# Fitting a helical minibinder to an Abi family protein

How can a small protein cover a strip of oily side chains while accommodating the charged groups along its edges? That is the problem posed by this site on an Abi family protein from Eubacteriales, where mostly helical segments display phenylalanines, leucines and isoleucines beside glutamates, an aspartate and arginines. Everything said here about binding comes from computed structures and outcomes, with nothing measured.

The target, which may be one domain of the full protein: MVEVKEEKTFDEQIDILKSRGLIINDKEDAKFVLSNVNYYRFTAYLLSFKNDDGSYKEGTTFEEVYDIYRFNKEFRILLTDLLGSIEIAFRA

The starting 66-residue minibinder: SRREIQIAIVRALILRGLRLGRDNYPQTPIVVKGIKKVITENLAEISPFSDKEVGKLVEEVYNENQ

A model of the two together, with the target as the first chain:
């Protein structure tokens, strides 16, 4: 699901994330990141750091989650570029 | 054998992911988890390997390249 993004919405989202225990060392950087990512895919990564009560696991930082998002994106692009060759090799 | 070639390909992909992770990302559990996720999600329809087998291969390559 794609949502319309607004500056007020990003500030509110950051406040919510912080209230749930996410460590955000640079609020302006976090806003920039939230405005420039596939939001639905990024928020899926945030969910993987949540406890059953909805808080984030102790010590979880926005930067770590963004690093995972970037790594997965970069590795997926690399893998996707090779998929045709991989498929041929797997069936050979 | 065909099986050995398939294993070598998956191991090479894992190594590419580990090198990407080491160069740009500091956290080993994050990188290992991401490699498992990306490989299983993107190779699911063409892969001869189960998710469990991919996970085992990831752990093996990681341990070999410490």
């Amino acid at each position: 699901m794609v949502e319309v993004k607004e500056e007020k919405t990003f500030d509110e989202q950051i406040d919510i994330l912080k209230s749930r225990g996410l460590i955000i060392n640079d609020k302006e950087d976090a806003k920039f990141v939230l405005s420039n990512v596939n939001y639905y895919r990024f928020t899926a990564y945030l969910l993987s750091f949540k406890n059953d009560d909805g808080s984030y696991k102790e010590g979880t930082t926005f930067e770590e989650v963004y690093d995972i998002y970037r790594f997965n994106k970069e590795f997926r692009i690399l893998l996707t570029d090779l998929l045709g060759s991989i498929e041929i090799a797997f069936r050979a | 054998s065909r099986r050995e070639i398939q294993i070598a390909i998956v191991r090479a992909l894992i190594l590419r992911g580990l090198r990407l992770g080491r160069d740009n990302y500091p956290q080993t559990p994050i990188v290992v988890k991401g490699i498992k996720k990306v490989i299983t999600e993107n190779l699911a329809e063409i892969s001869p390997f189960s998710d469990k087998e991919v996970g085992k291969l990831v752990e093996e390559v990681y341990n070999e390249n410490q």

The binder lays two helices across the site. The start of helix 1 and the loop after helix 2 meet target F90, the middles of the helices face target F75 and L79, and the loop joining them lies near target D67 and F71. Substitutions are always in the binder. Each mutant is compared with the parent sequence, meaning the best design up to that point.

## The helix faces and the surface around target F90

What does R16Y do in helix 1? Predicted binding is reduced. Binder R16 rests against target L78, but the tyrosine mutant cannot be placed on the target with confidence. A rigid ring may fit this spot less readily than arginine's flexible chain, though there are no reliable new contacts to confirm it.

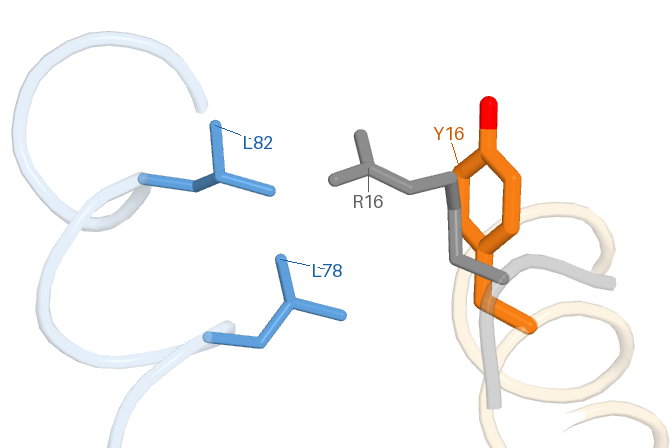
Binder R16Y beside target L78 and L82, with the old side chain gray, the new one orange and target residues blue. Each close-up shows one of several predicted models, with close polar atoms joined by dashes; the description keeps to bonds found in a majority of the models.

How does the pair L43I and I46A fare in helix 2? It gives a predicted loss. In the parent sequence, L43 lies against target I86 and F90, and I46 against target E87 and F90. The mutant has no dependable binding geometry. Moving one side chain's branch point while shortening the other could loosen this nonpolar patch, but their effects cannot be separated.

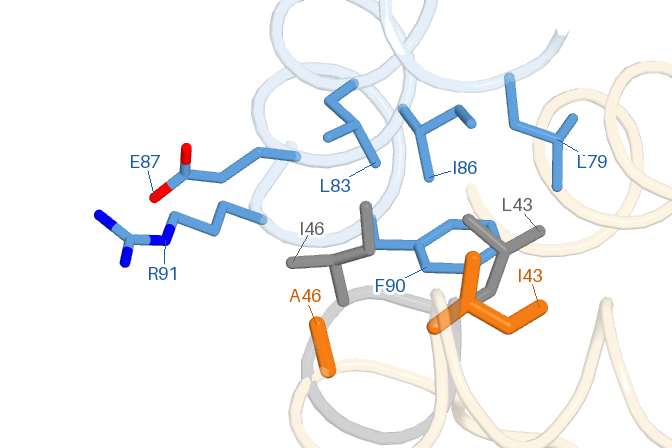
Binder L43I and I46A near target L79, I86, E87 and F90.

What happens with I46R alone? Predicted affinity falls. Arginine might seem a natural partner for target E87, yet no trustworthy arrangement of the complex emerges. The original isoleucine also covers target F90, so a compact hydrocarbon probably suits this position better than a long, charged group that is costly to bury.

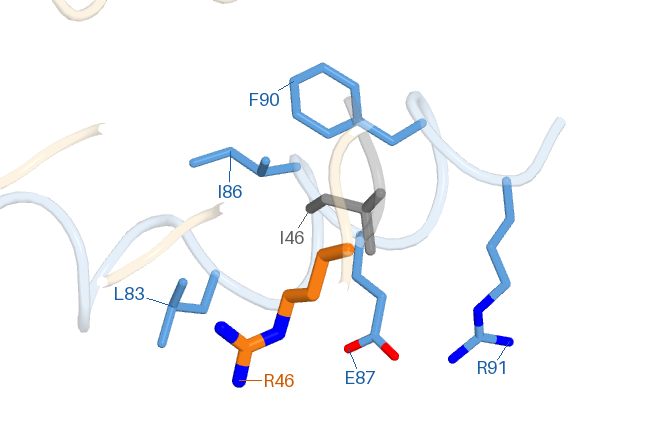
Binder I46R near target I86, E87, F90 and R91.

What follows from I9P and V10L in helix 1? Predicted binding is improved. Binder I9 touches target A89 and F90, whereas P9 touches I86 and A89; L10 keeps the valine's contact with F90. Elsewhere, binder I5 reaches target A92, L20 reaches target L78, and L13 exchanges target I86 for F75.

Proline lacks a backbone NH and usually disturbs a helix, so it may help reseat this one, although the leucine could also be responsible. Both substitutions enter the parent sequence.

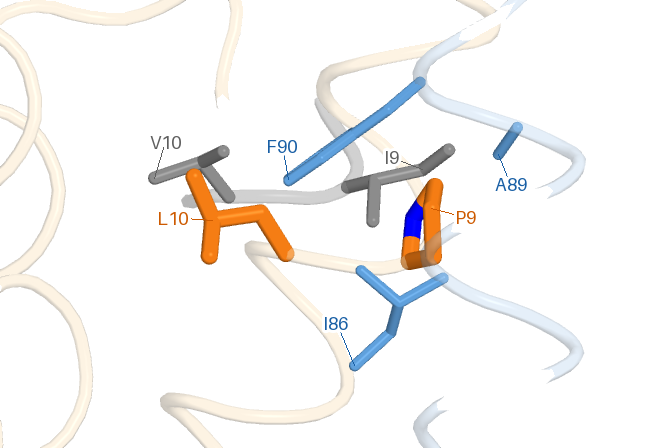
Binder I9P and V10L with target I86, A89 and F90.

What is the effect of I46V? Predicted binding is unchanged. Valine, one carbon smaller, gives up the contact with target E87 but stays against F90. This suggests that nonpolar cover for the ring matters more here than reaching the glutamate. The parent sequence keeps I46.

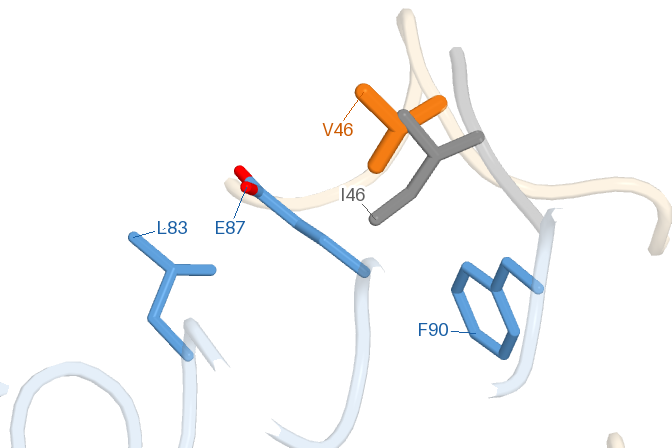
Binder I46V with target L83, E87 and F90.

How do L13I in helix 1 and V31I in helix 2 perform? Predicted affinity stays about level. Position 13 holds on to target F75 and L79 while trading L82 for I86, and position 31 loses its steady contact with target F71. Binder E41 gains a salt bridge to target R76, but helix 1 loses contacts with target A92 and L78. These shifts may offset each other, and neither substitution is retained.

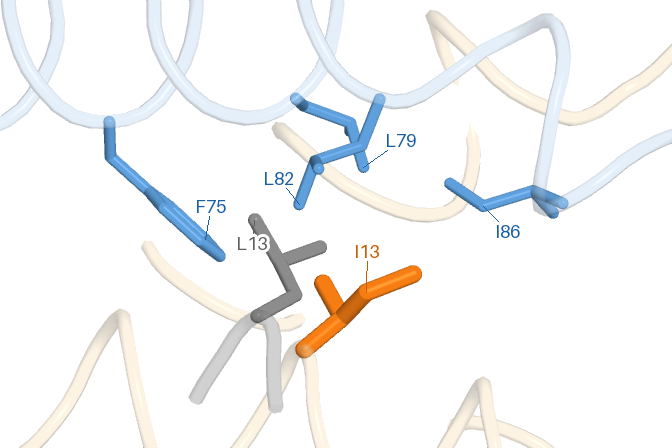
Binder L13I among target F75, L79, L82 and I86.

What comes of combining L13E, N42Q, L43F and I46K? The result is a large predicted loss, and the complex cannot be modelled reliably. In the parent sequence, binder L13 sits among target F75, L79 and L82, while N42, L43 and I46 together cover target L79, I86, E87 and F90. Adding charges and a bulky ring to this mostly oily region is a plausible cause, but no single substitution can be blamed.

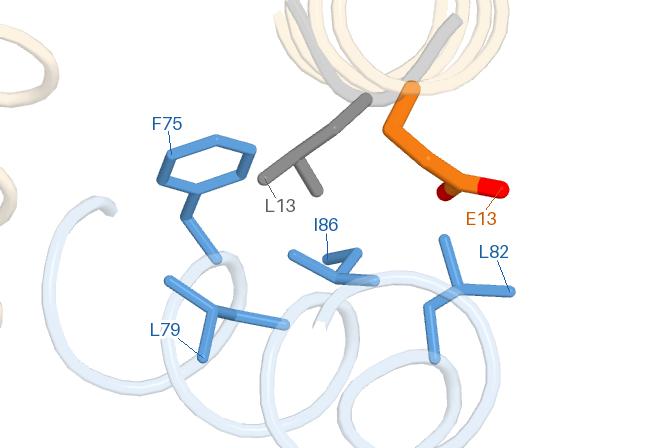
Binder L13E near target F75, L79, L82 and I86, with the mutant overlaid on the parent's pose.

What does S47T do in the loop after helix 2? It is expected to enhance affinity. Serine and threonine both lie against target F90, but threonine adds a methyl group that may fit the ring better.

The binder also shifts on the target. Its L13 now touches target F90, its T28 forms a hydrogen bond with target E64, and its I30 reaches target T60, while R2 and Q6 lose hydrogen bonds to the backbone of target A92 and F90, respectively. The benefit may therefore be spread across the interface. T47 joins the parent sequence.

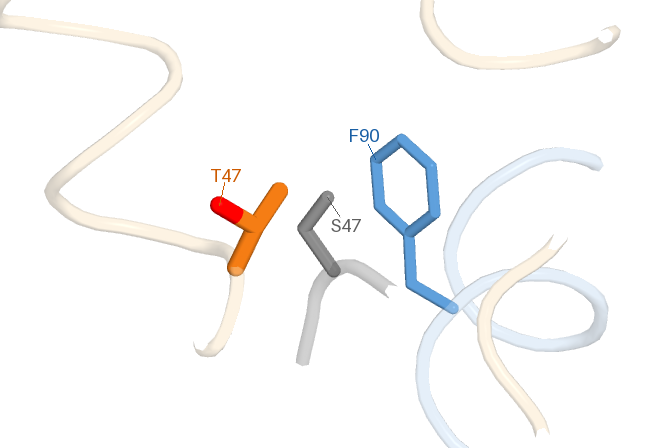
Binder S47T beside target F90.

## Helix 2 and the surface from target F49 to F75

What is the outcome of L10R, I30V, I35G and V38I together? Predicted affinity falls sharply. The original residues span the site: L10 meets target F90, I30 meets T60 and E64, I35 meets F71, and V38 meets F71, N72 and F75. The mutant's position on the target is uncertain. Glycine at 35 removes a side chain from an aromatic contact and may weaken the helix, but that is only one candidate explanation.

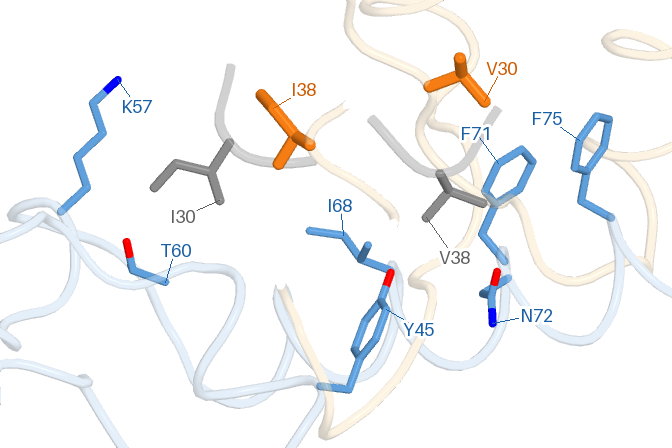
Binder I30V and V38I near target T60, I68, F71, N72 and F75, with the mutant superimposed on the parent's pose.

How does V38G fare alone? Predicted binding is essentially unchanged. Where valine rests on target F71, N72 and F75, glycine only grazes the latter two. Binder I30 gains a contact with target F49 as binder K37 loses one, and binder N42 and E45 lose their polar links to target R76. The valine side chain appears dispensable despite its contacts, though the parent sequence keeps it.

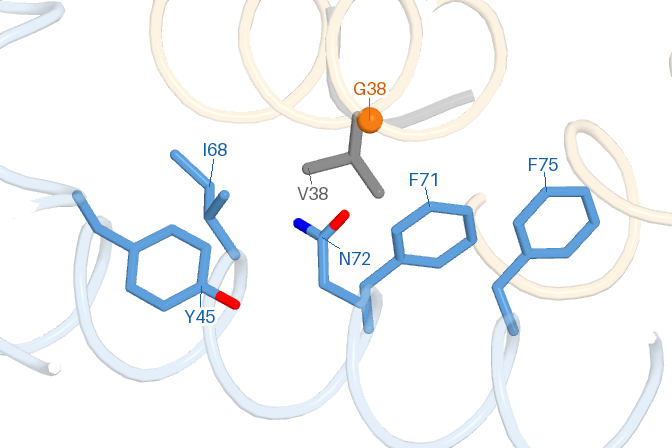
Binder V38G near target I68, F71, N72 and F75.

What about E4Q, I5L and L10K in helix 1, with I39V in helix 2? Predicted affinity shows no clear change. Position 4 makes no lasting target contact in either form, L5 picks up target I88, and V39 preserves the isoleucine's contacts with target F71 and F75. K10 leaves target F90, as do binder L13 and T47. Some cover on that ring can evidently be given up, at least in this combination. The set is not carried forward.

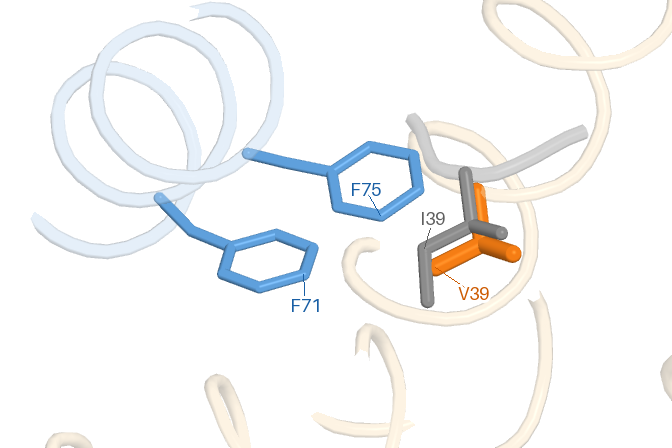
Binder I39V against target F71 and F75.

What do I5E and I30R do together? They give a predicted gain. Position 5 has no stable target contact before or after. At position 30, isoleucine touches target T60 and E64; arginine keeps both, reaches F49 and G59, donates hydrogen bonds to the backbone of E58 and G59, and forms a salt bridge with E64.

Binder R2 and Y25 also gain hydrogen bonds to the backbone of target R91 and F71, respectively. Arginine's match to this acidic edge is the likelier explanation, though it is not tested alone. Both substitutions pass into the parent sequence.

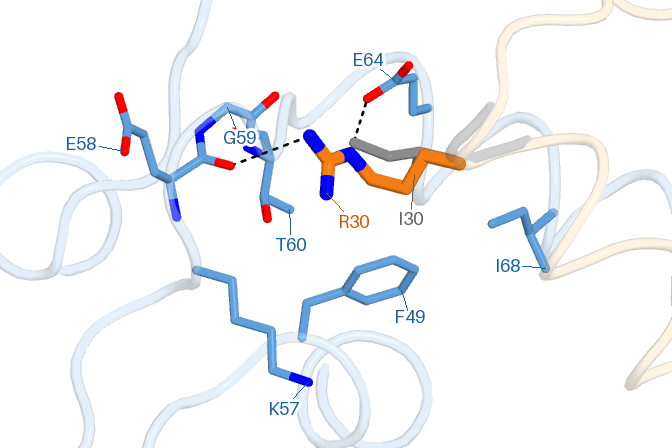
Binder I30R with target F49, E58, G59, T60 and E64.

How does the binder respond to K37L and L43R? Predicted binding is reduced. Position 37 only brushes target S48 as either residue. Binder L43 now lies on target F75 and L79, and arginine holds neither contact. Although binder L13 gains target L78, L79 and L82, binder R2, Q6 and P9 lose interactions with target R91 and A89. Replacing a leucine in the oily center with a charge is the more probable cause.

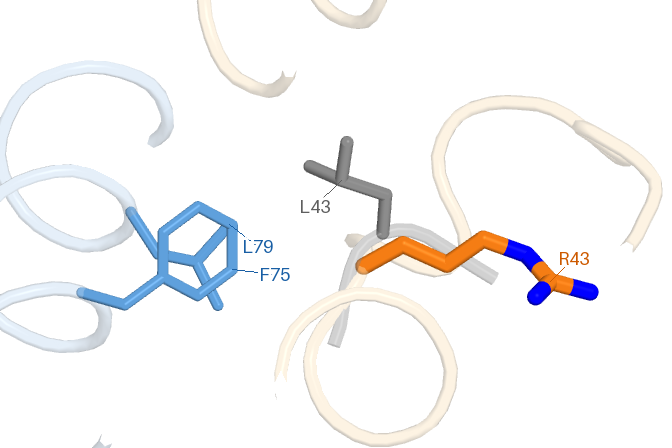
Binder L43R near target F75 and L79.

What is the effect of L13R with R30E? This pair is expected to reduce affinity. Position 13 leaves target I86 and F90 for L82. Glutamate at 30 still touches target E64 but loses the salt bridge, the backbone hydrogen bonds and the other packing contacts. Binder R2, Q6 and P9 again lose interactions with target R91 and A89. Repulsion between the glutamates and poorer nonpolar packing at 13 could both contribute.

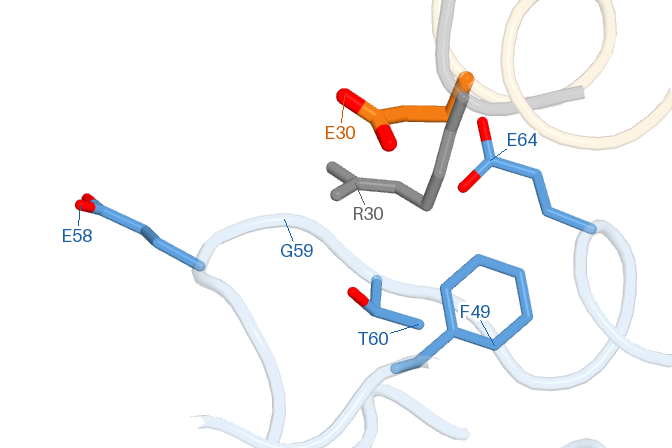
Binder R30E with target F49, E58, G59, T60 and E64.

## The connecting loop and the contacts along both helices

What results from Y25H in the connecting loop, together with R30I, K37L and V38G? Predicted affinity rises. Histidine keeps the tyrosine's packing against target D67, R70 and F71, but swaps hydrogen bonds to the backbone of R70 and F71 for ones to D67 and E74. Restoring I30 sacrifices arginine's polar interactions while retaining contact with target F49, T60 and E64. L37, like the lysine, hardly meets target S48, and G38 replaces valine's packing on target F71 and N72 with faint contact at N72 and F75.

Binder P26 and V31 also reach target D67, and binder K33 reaches target F49, while binder E45 loses a salt bridge to target R76. Histidine's small, polar ring plausibly suits the two acidic residues, but the gain belongs to the whole set, which is carried into the parent sequence.

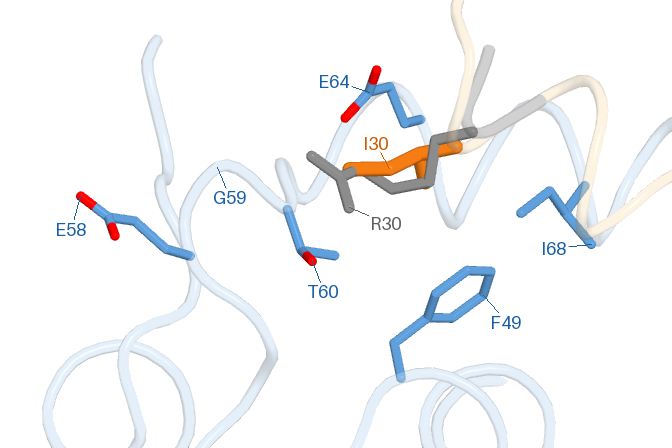
Binder R30I with target F49, E58, G59, T60 and E64.

How do R2L in helix 1 and I46F in helix 2 fare? Predicted binding is greatly reduced. Leucine still touches target A92 but cannot make arginine's side-chain hydrogen bond to the backbone of target R91. Binder I46 now sits against target L79 and I86, whereas phenylalanine merely skims F90. Binder L13 moves from target F90 toward F75 and L79, and binder Q6 loses a hydrogen bond to target A89. A missing polar anchor and an oversized ring may both unsettle this end of the interface.

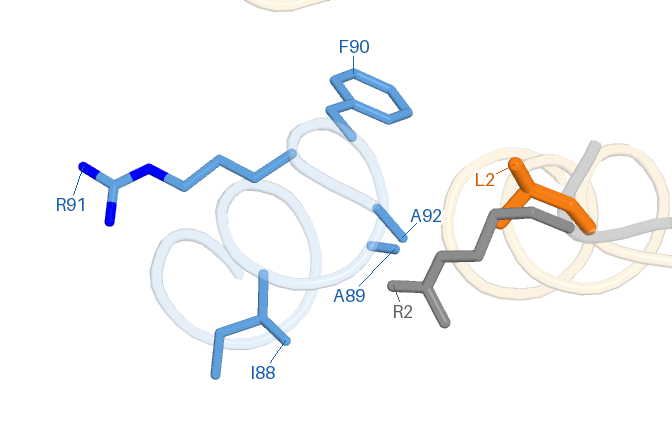
Binder R2L near target A89, F90, R91 and A92.

What happens with R2D and I30M? Predicted affinity falls. Methionine meets the same target residues as isoleucine, namely F49, T60 and E64. Aspartate, however, loses both the hydrogen bond to target R91 and the contact with A92. This points toward position 2, where a short, negative side chain is a poor partner for backbone carbonyls, though an effect of methionine is not excluded.

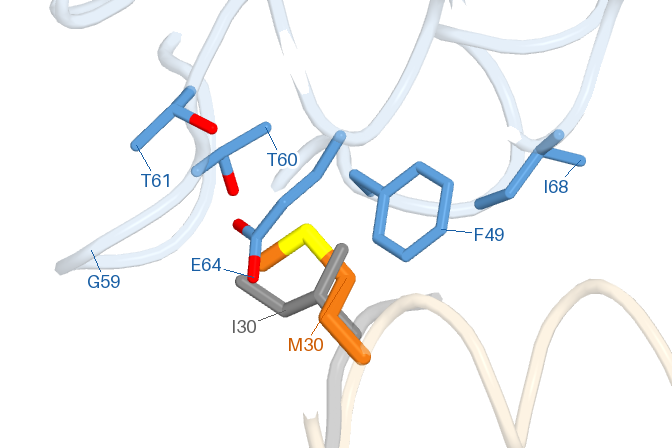
Binder I30M with target F49, T60 and E64.

What do L20W, G21F, G34L and I39N do as a group? They bring a steep predicted loss, leaving no credible model of the complex. In the parent sequence, L20 rests on target F71, E74 and F75, and I39 on F71 and F75. G21 lies just within reach of target F71, and G34 of target F49, I68 and N72. The larger side chains may crowd the interface, while asparagine puts a polar amide against aromatic rings; their separate costs are unknown.

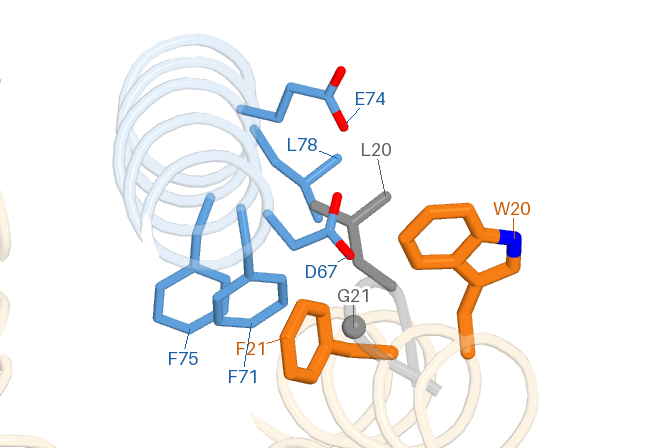
Binder L20W and G21F near target F71, E74, F75 and L78.

What is the outcome of R16F with L43F? Predicted affinity drops substantially. Binder R16 makes only slight contact with target L78 and L82, while L43 packs against target F75 and L79. How the mutant would sit on the target is unresolved. Either ring could be a poor fit, consistent with the earlier predicted losses for R16Y and for the combination containing L43F.

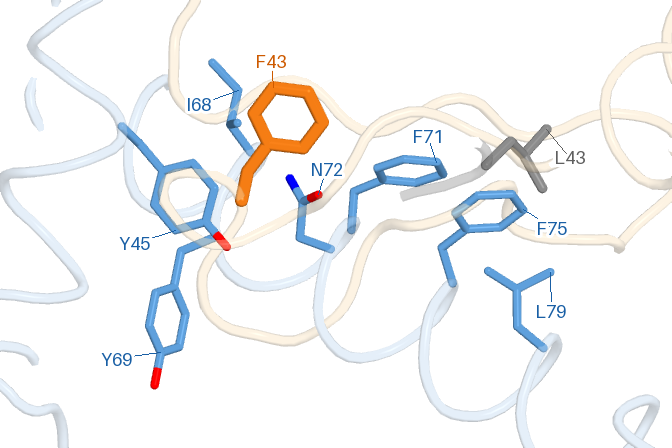
Binder L43F near target F71, N72, F75 and L79, with the mutant placed on the parent's pose.

## What the target asks of a binder

The best design overall carries I5E, I9P, V10L, Y25H, K37L, V38G and S47T, with position 30 back at isoleucine. Its predicted binding is much improved over the start, and its interface is modelled with confidence.

Its sequence: SRREEQIAPLRALILRGLRLGRDNHPQTPIVVKGIKLGITENLAEITPFSDKEVGKLVEEVYNENQ

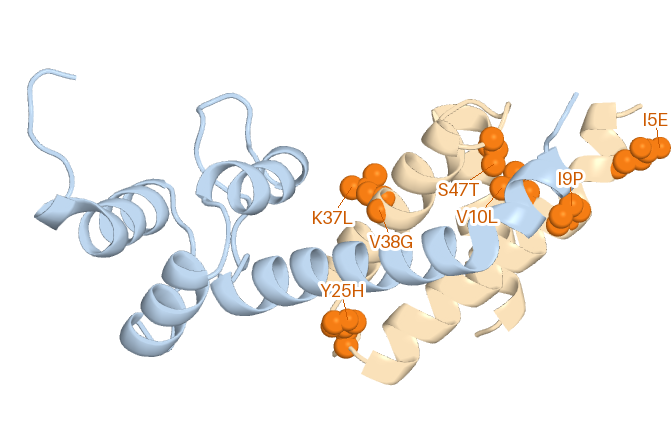
The whole final complex, with the target pale blue, the binder pale orange and side chains that differ from the start as orange spheres.

The predictions favor medium-sized aliphatic side chains over the target's oily center. Binder L13, L20, I35, I39, L43 and I46 cover target F71, F75, L79, I86 and F90. Modest substitutions at 13, 39 and 46 are tolerated in the mutants tested, but every mutant altering L43 is a predicted loss, always with other substitutions present. Binder P9, L10, T47, P48 and F49 gather around target F90, and threonine at 47 is the only gain traced to a single substitution.

At the edges, the predictions favor hydrogen-bonding groups: binder R2 and Q6 for the target backbone from A89 to R91, H25 for target D67 and E74, and T28 for target E64. Position 30 accepts isoleucine or arginine beside target F49, T60 and E64, and position 38 can do without a side chain.

The predictions argue against aromatic rings at binder 16, 43 and 46, charges at 13, 43 and 46, glutamate at 30, replacing R2, and crowding positions 20, 21 and 34. Of these warnings, only tyrosine at 16 and arginine at 46 rest on single substitutions; the others are inferred from combinations.